Student: The target is the penicillinase repressor from Enterococcus: MKITNKELEILQILWASETALNAKQISEFKEGMIMSTVQTTLRKLLQKELIRVDDIIYSGTVLSRTFAPTLTQEAFIAMQYQNLSIANFVSHLLKNKKSKENDQELKEVYEILKEKTEGK

The starting minibinder is: SLEEIAKALEEEDKAEYFRQELSEGFDSIEAQLRYVTVLAEIIYARLKQIKNDPENRRTRARLIANFNKLQDLKEELEAEQ

Predicted starting complex, target first:
């Protein structure tokens, strides 16, 4: 599923929050967030079902929706990487390490993942 | 009528109904915004009237969906000002 940078930014705010947030609260989370852009982005996230309306509350004299994510951040990442092969995923992790190569530890990780995959 | 409007707010896919009511009843964007605000307040009152339990899940979902449509209409009207 493709999402824009603004959509991801709002999702990250919602994932970091312990409570559902309305558009005003989201716009106040980072400097430079414009309310009209937040509202447009929330509408697109609702259409993609990546967020849901949790409640309707007054914000001052105006009724507003509060929003919560439909997926955890981990579930969203897993959805984006659904088609990765286990070998490619492990190879990517190995490239990101700064320590000396530890072939024995890496082989152990490979065998564990291979066993879990083949057990299906 | 108020009863017809309240019943419509509990049903799905009423965007055309809301747009028709706006075009027939109100000539200014300010008046149209007031109408949308009253409908949103009716939805809020109905949501507070019914319990948030499994028996009311579908009715609550329909009310929220129509609130979302009212918010979309509000944003369209505000962009026309």
């Amino acid at each position: 599923m493709k999402i824009t940078n603004k959509e991801l930014e709002i999702l990250q705010i919602l994932w970091a929050s312990e409570t559902a947030l309305n558009a005003k609260q989201i716009s106040e989370f980072k400097e430079g967030m414009i309310m009209s852009t937040v509202q447009t982005t929330l509408r697109k996230l609702l259409q993609k079902e990546l967020i849901r309306v949790d409640d309707i509350i007054y914000s001052g004299t105006v009724l507003s929706r509060t929003f919560a994510p439909t997926l955890t951040q981990e579930a969203f990442i897993a959805m984006q990487y659904q088609n990765l092969s286990i070998a490619n995923f492990v190879s990517h992790l190995l490239k990101n390490k700064k320590s000396k190569e530890n072939d024995q530890e890496l082989k152990e990780v490979y065998e564990i993942l291979k066993e879990k995959t083949e057990g299906k | 009528s108020l009863e017809e409007i309240a019943k419509a707010l509990e049903e799905e896919d009423k965007a055309e109904y809301f747009r028709q009511e706006l075009s027939e009843g109100f000539d200014s964007i300010e008046a149209q915004l007031r109408y949308v605000t009253v409908l949103a307040e009716i939805i809020y009152a109905r949501l507070k009237q019914i319990k948030n339990d499994p028996e009311n899940r579908r009715t609550r979902a329909r009310l929220i969906a129509n609130f979302n449509k009212l918010q979309d209409l509000k944003e369209e009207l505000e962009a026309e000002q």

All structures and binding outcomes here are computed predictions, not measurements.

The first step is I64S+Q71M. In binder helix 4, I64 rests against target V53, and Q71 against target R65. Does the variant still hold on as well as before?

Tutor: No, it is predicted to hold on far less well, with no reliable bound position. Serine probably leaves V53 poorly covered, while methionine removes a polar group beside R65. Either could be responsible.

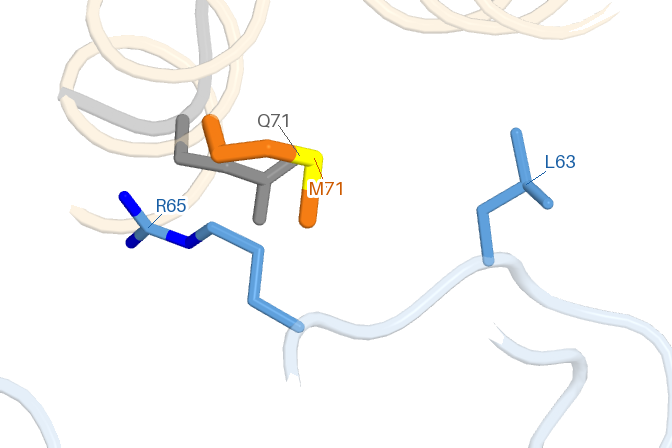
Q71M beside target L63 and R65, with the old side chain gray, the new one orange and target residues blue. These views use one predicted model apiece and draw its polar contacts as dashes; only those that persist from model to model count as bonds in the text.

Student: Binder Y44 touches target I56, Y58 and L63, and binder F67 touches target I56, L63 and R65. Would skipping Y44F+F67L mean missing a better binder?

Tutor: No, predicted binding declines sharply, and the placement is uncertain. Both replacements are hydrophobic, so this patch may also need the tyrosine hydroxyl or the broad ring at 67.

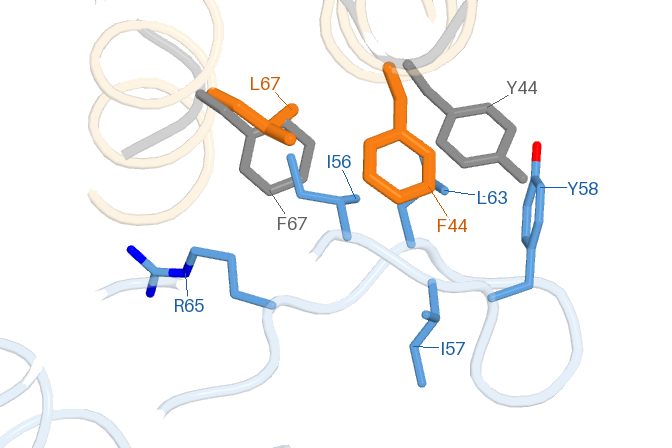
Y44F+F67L laid onto the earlier pose, with target I56, I57, Y58, L63 and R65.

Student: In binder helix 3, A40 grazes target L63 and L47 grazes target I56. How would A40G+L47M change engagement?

Tutor: It greatly strengthens predicted engagement, and this becomes the parent for later steps. G40 still only brushes L63, but M47 settles against I56, perhaps through its flexible reach. Binder R60 also gains a hydrogen bond to the target's D54 backbone and a salt bridge with its D55. Neither replacement can take sole credit.

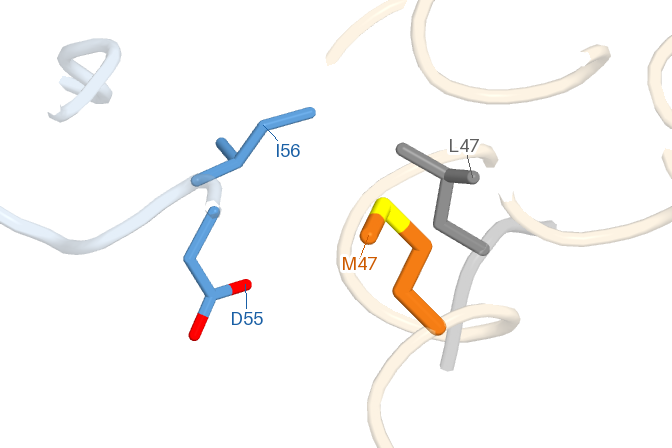
L47M with target D55 and I56.

Student: Binder G40 brushes target L63, and binder I64 covers target V53. With G40A+I64Y, would binding get stronger?

Tutor: No, it is expected to weaken greatly, and no convincing complex emerges. Tyrosine may be too bulky beside V53, or the restored methyl at 40 may hinder a close approach.

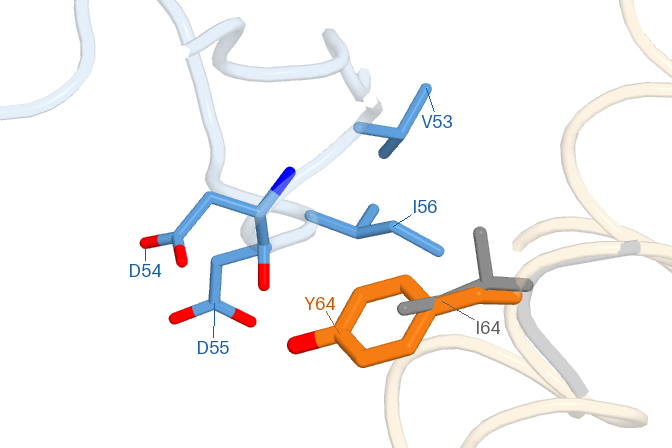
I64Y laid onto the earlier pose, with target V53, D54, D55 and I56.

Student: Binder E41 lightly contacts target Y58 and L63, while F67 lies over target I56, L63 and R65. Does E41Y+F67I bind more tightly or more loosely than the parent?

Tutor: Far more loosely in the prediction, without a dependable pose. Branched isoleucine may be a poor substitute for a flat ring, though tyrosine at 41 could also crowd the interface edge.

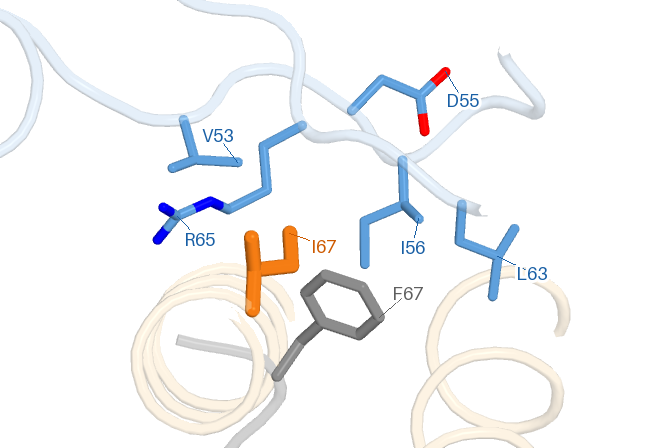
F67I laid onto the earlier pose, with target V53, D55, I56, L63 and R65.

Student: Binder A45 in helix 3 and T59 in helix 4 make no lasting target contact. Does A45G+T59S improve complementarity?

Tutor: Predicted binding does improve, making this the parent. Neither new residue steadily touches the target, and binder M47 loses its packing against target I56, so the contacts don't explain the gain.

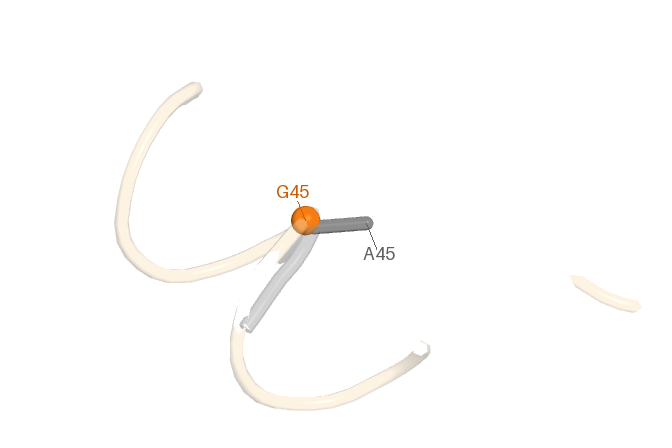
A45G, with no target residue near enough to draw.

Student: G40N+F67M changes the binder's glancing contact with target L63 and its ring against target I56, L63 and R65. Does it hold on as well as before?

Tutor: No, its modelled hold is much weaker, with no trustworthy placement. Methionine may lack the rigid face this patch favors, and asparagine may need more room than position 40 offers.

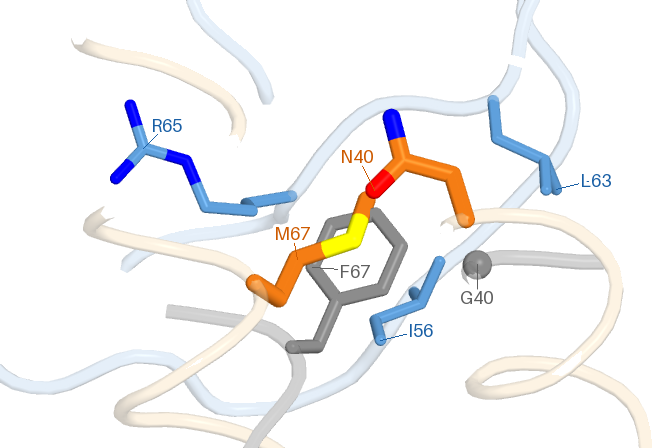
G40N+F67M with target I56, L63 and R65.

Student: Binder Q71 leans on target R65, and binder E75 forms a salt bridge with target R43. Would dropping Q71R+E75A mean missing a better binder?

Tutor: No, computed binding falls steeply, leaving the pose unresolved. Removing an acid and adding a positive charge beside the target's arginines probably trades attraction for repulsion.

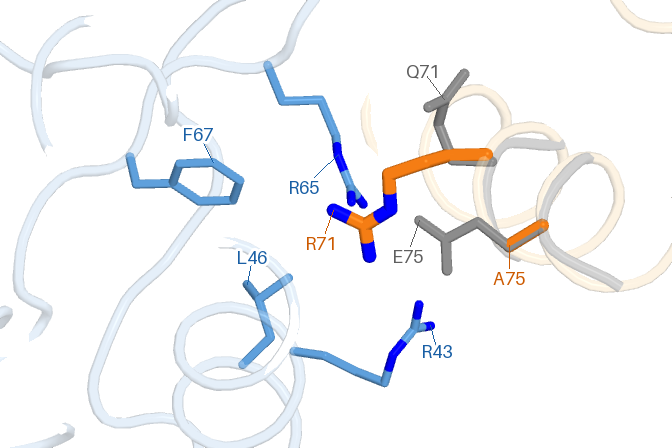
Q71R+E75A laid onto the earlier pose, with target R43, L46, R65 and F67.

Student: Binder Y44 sits against target I56, Y58 and L63, while binder D72 has no steady partner. How would Y44F+D72Q change engagement?

Tutor: It greatly weakens predicted engagement. F44 touches the same residues and Q72 remains unpartnered, so the contacts offer no explanation. The missing hydroxyl may matter, as may the lost negative charge near the target's arginines.

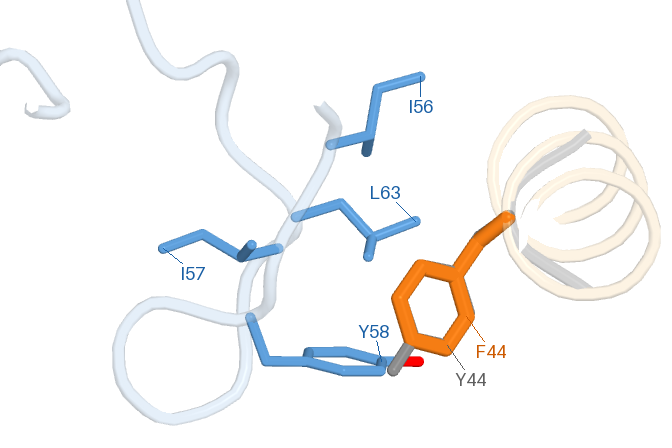
Y44F with target I56, I57, Y58 and L63.

Student: Binder M47 now skims target D55 and I56, and binder N68 hydrogen-bonds to target R65. Would M47K+N68Y make binding stronger?

Tutor: No, it is predicted to become far weaker, with no clear bound arrangement. Lysine could in principle pair with D55 but suits I56 poorly, and tyrosine may be too large to keep the bond to R65.

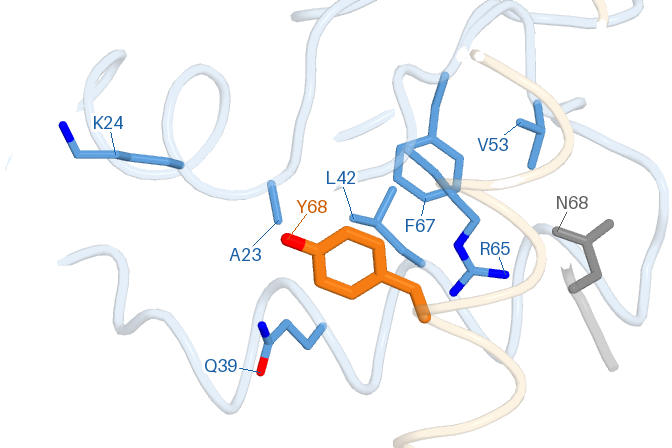
N68Y laid onto the earlier pose, with target A23, K24, Q39, L42, V53, R65 and F67.

Student: Together, binder Y44 and F67 cover target I56, Y58, L63 and R65. Does Y44V+F67W bind more tightly or more loosely than the parent?

Tutor: Much more loosely by prediction, and its position is unsettled. Valine probably cannot span the surface tyrosine covers, while tryptophan may overfill its site. Enlarging one side chain need not compensate for shrinking another.

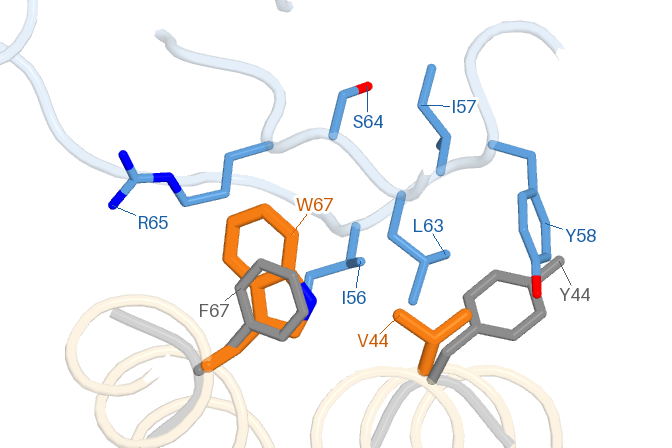
Y44V+F67W laid onto the earlier pose, with target I56, I57, Y58, L63, S64 and R65.

Student: Binder K48 makes a salt bridge with target D55, and binder Q71 lies along target R65. Does K48F+Q71D improve complementarity?

Tutor: No, modelled binding worsens greatly, with no credible docking. Phenylalanine cannot keep the salt bridge. Aspartate has a suitable charge for R65, but may be too short to lie along it.

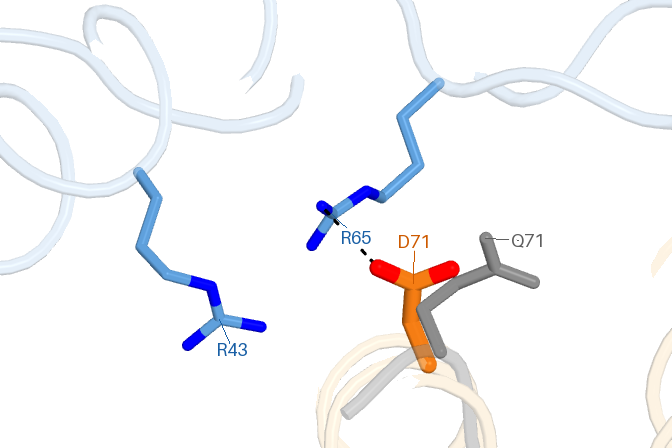
Q71D with target R43 and R65.

Student: Binder G45 has no regular target contact, and M47 only skims target D55 and I56. Does G45A+M47Y hold on as well as before?

Tutor: Yes, it is predicted to hold even better, and becomes the parent. Y47 packs against I56 and hydrogen-bonds to both D55 and the I56 backbone. Binder K51 gains a salt bridge with target D55, while binder E75 gains one with target R65 and rests against target Q39. Tyrosine's ring and hydroxyl plausibly suit this partly hydrophobic, partly polar site. A45 makes no steady contact, but may contribute by stabilizing the helix.

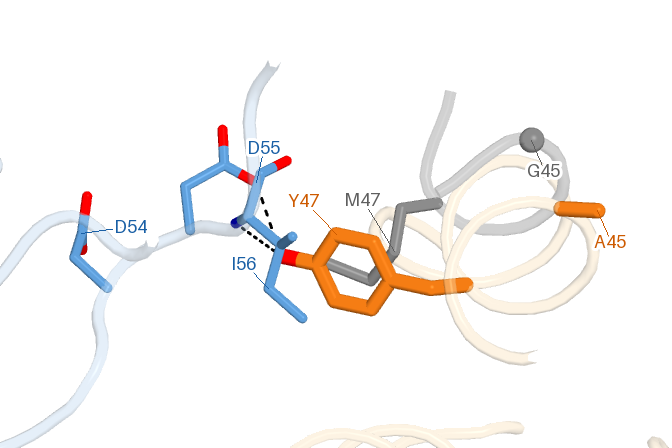
G45A+M47Y with target D54, D55 and I56.

Student: Binder A6, in helix 1, has no stable target contact, while N68 hydrogen-bonds to target R65. Would A6G+N68T make binding stronger?

Tutor: No, expected binding stays about the same, so the parent stays. T68 keeps the hydrogen bond and also packs against R65, suggesting that another small polar side chain can serve here.

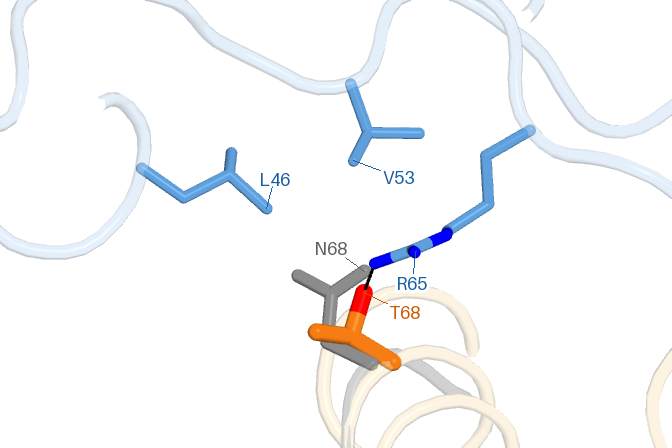
N68T with target L46, V53 and R65.

Student: Binder N68 bonds to target R65, and binder Q71 rests on it. Does N68T+Q71E bind more tightly or more loosely?

Tutor: Neither; it is predicted to bind about as well and isn't carried forward. T68 again bonds to and touches R65, and E71 preserves the packing. Glutamate matches glutamine's length, which may explain the tolerance, but its charge brings no evident benefit.

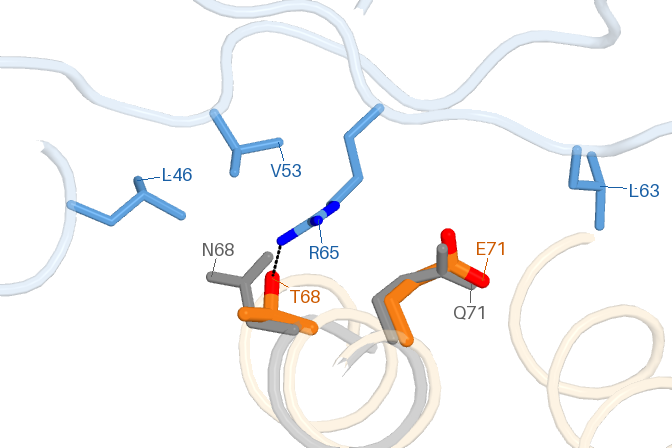
N68T+Q71E with target L46, V53, L63 and R65.

Student: Binder I5 in helix 1 and R46 in helix 3 both lack steady target contacts. Does I5L+R46Y change engagement?

Tutor: It weakens predicted engagement. Neither new residue makes lasting contact, although binder E41 now packs against target L63 and binder D72 forms a salt bridge with target R43. Those gains don't explain the decline, which might arise within the binder's own fold.

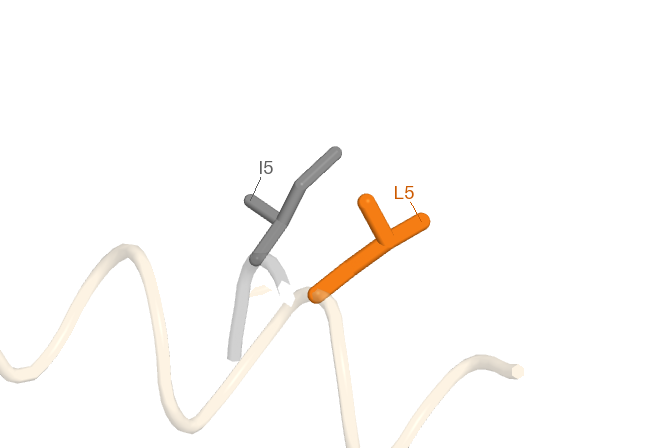
I5L, with no target residue near enough to draw.

Student: Which design comes out best overall?

Tutor: The parent produced by G45A+M47Y. It differs from the start by A40G+L47Y+T59S and is predicted to bind far better, with a confidently modelled interface.

Its sequence is: SLEEIAKALEEEDKAEYFRQELSEGFDSIEAQLRYVTVLGEIIYARYKQIKNDPENRRSRARLIANFNKLQDLKEELEAEQ

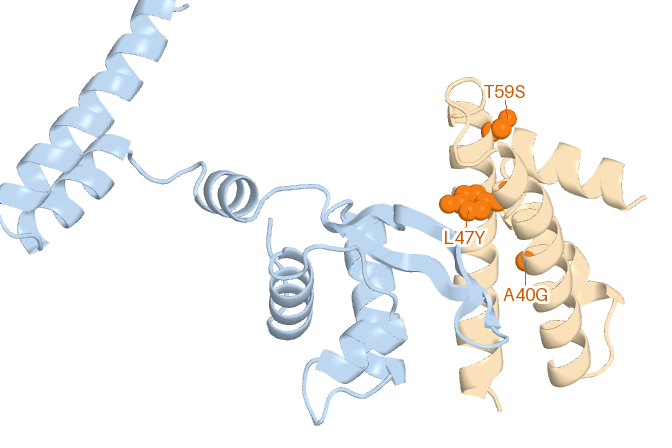
The final complex, with the target pale blue, the binder pale orange and side chains that differ from the start as orange spheres.

Student: What does this target want from a binder?

Tutor: The predictions favor hydrophobic cover for the target's strands: binder Y44 and F67 over target I56 and L63, and binder I64 on target V53. At binder position 47 they favor tyrosine, which combines packing with hydrogen bonds at target D55 and I56. Glycine at 40 accompanies the largest gain, though it never changes alone.

Around that core, they favor matched polar partners. Binder K51 pairs with target D55, and binder R60 reaches the target's D54 backbone. Target R43 and R65 are met by the binder's acidic D72 and E75, a small polar asparagine or threonine at 68, and glutamine or glutamate at 71.

They disfavor replacing the rings at 44 and 67, serine or tyrosine at 64, a bulky ring at 68, and removing complementary charges or adding a positive one beside the target's arginines. Because every step pairs replacements, these preferences for individual positions remain inferences.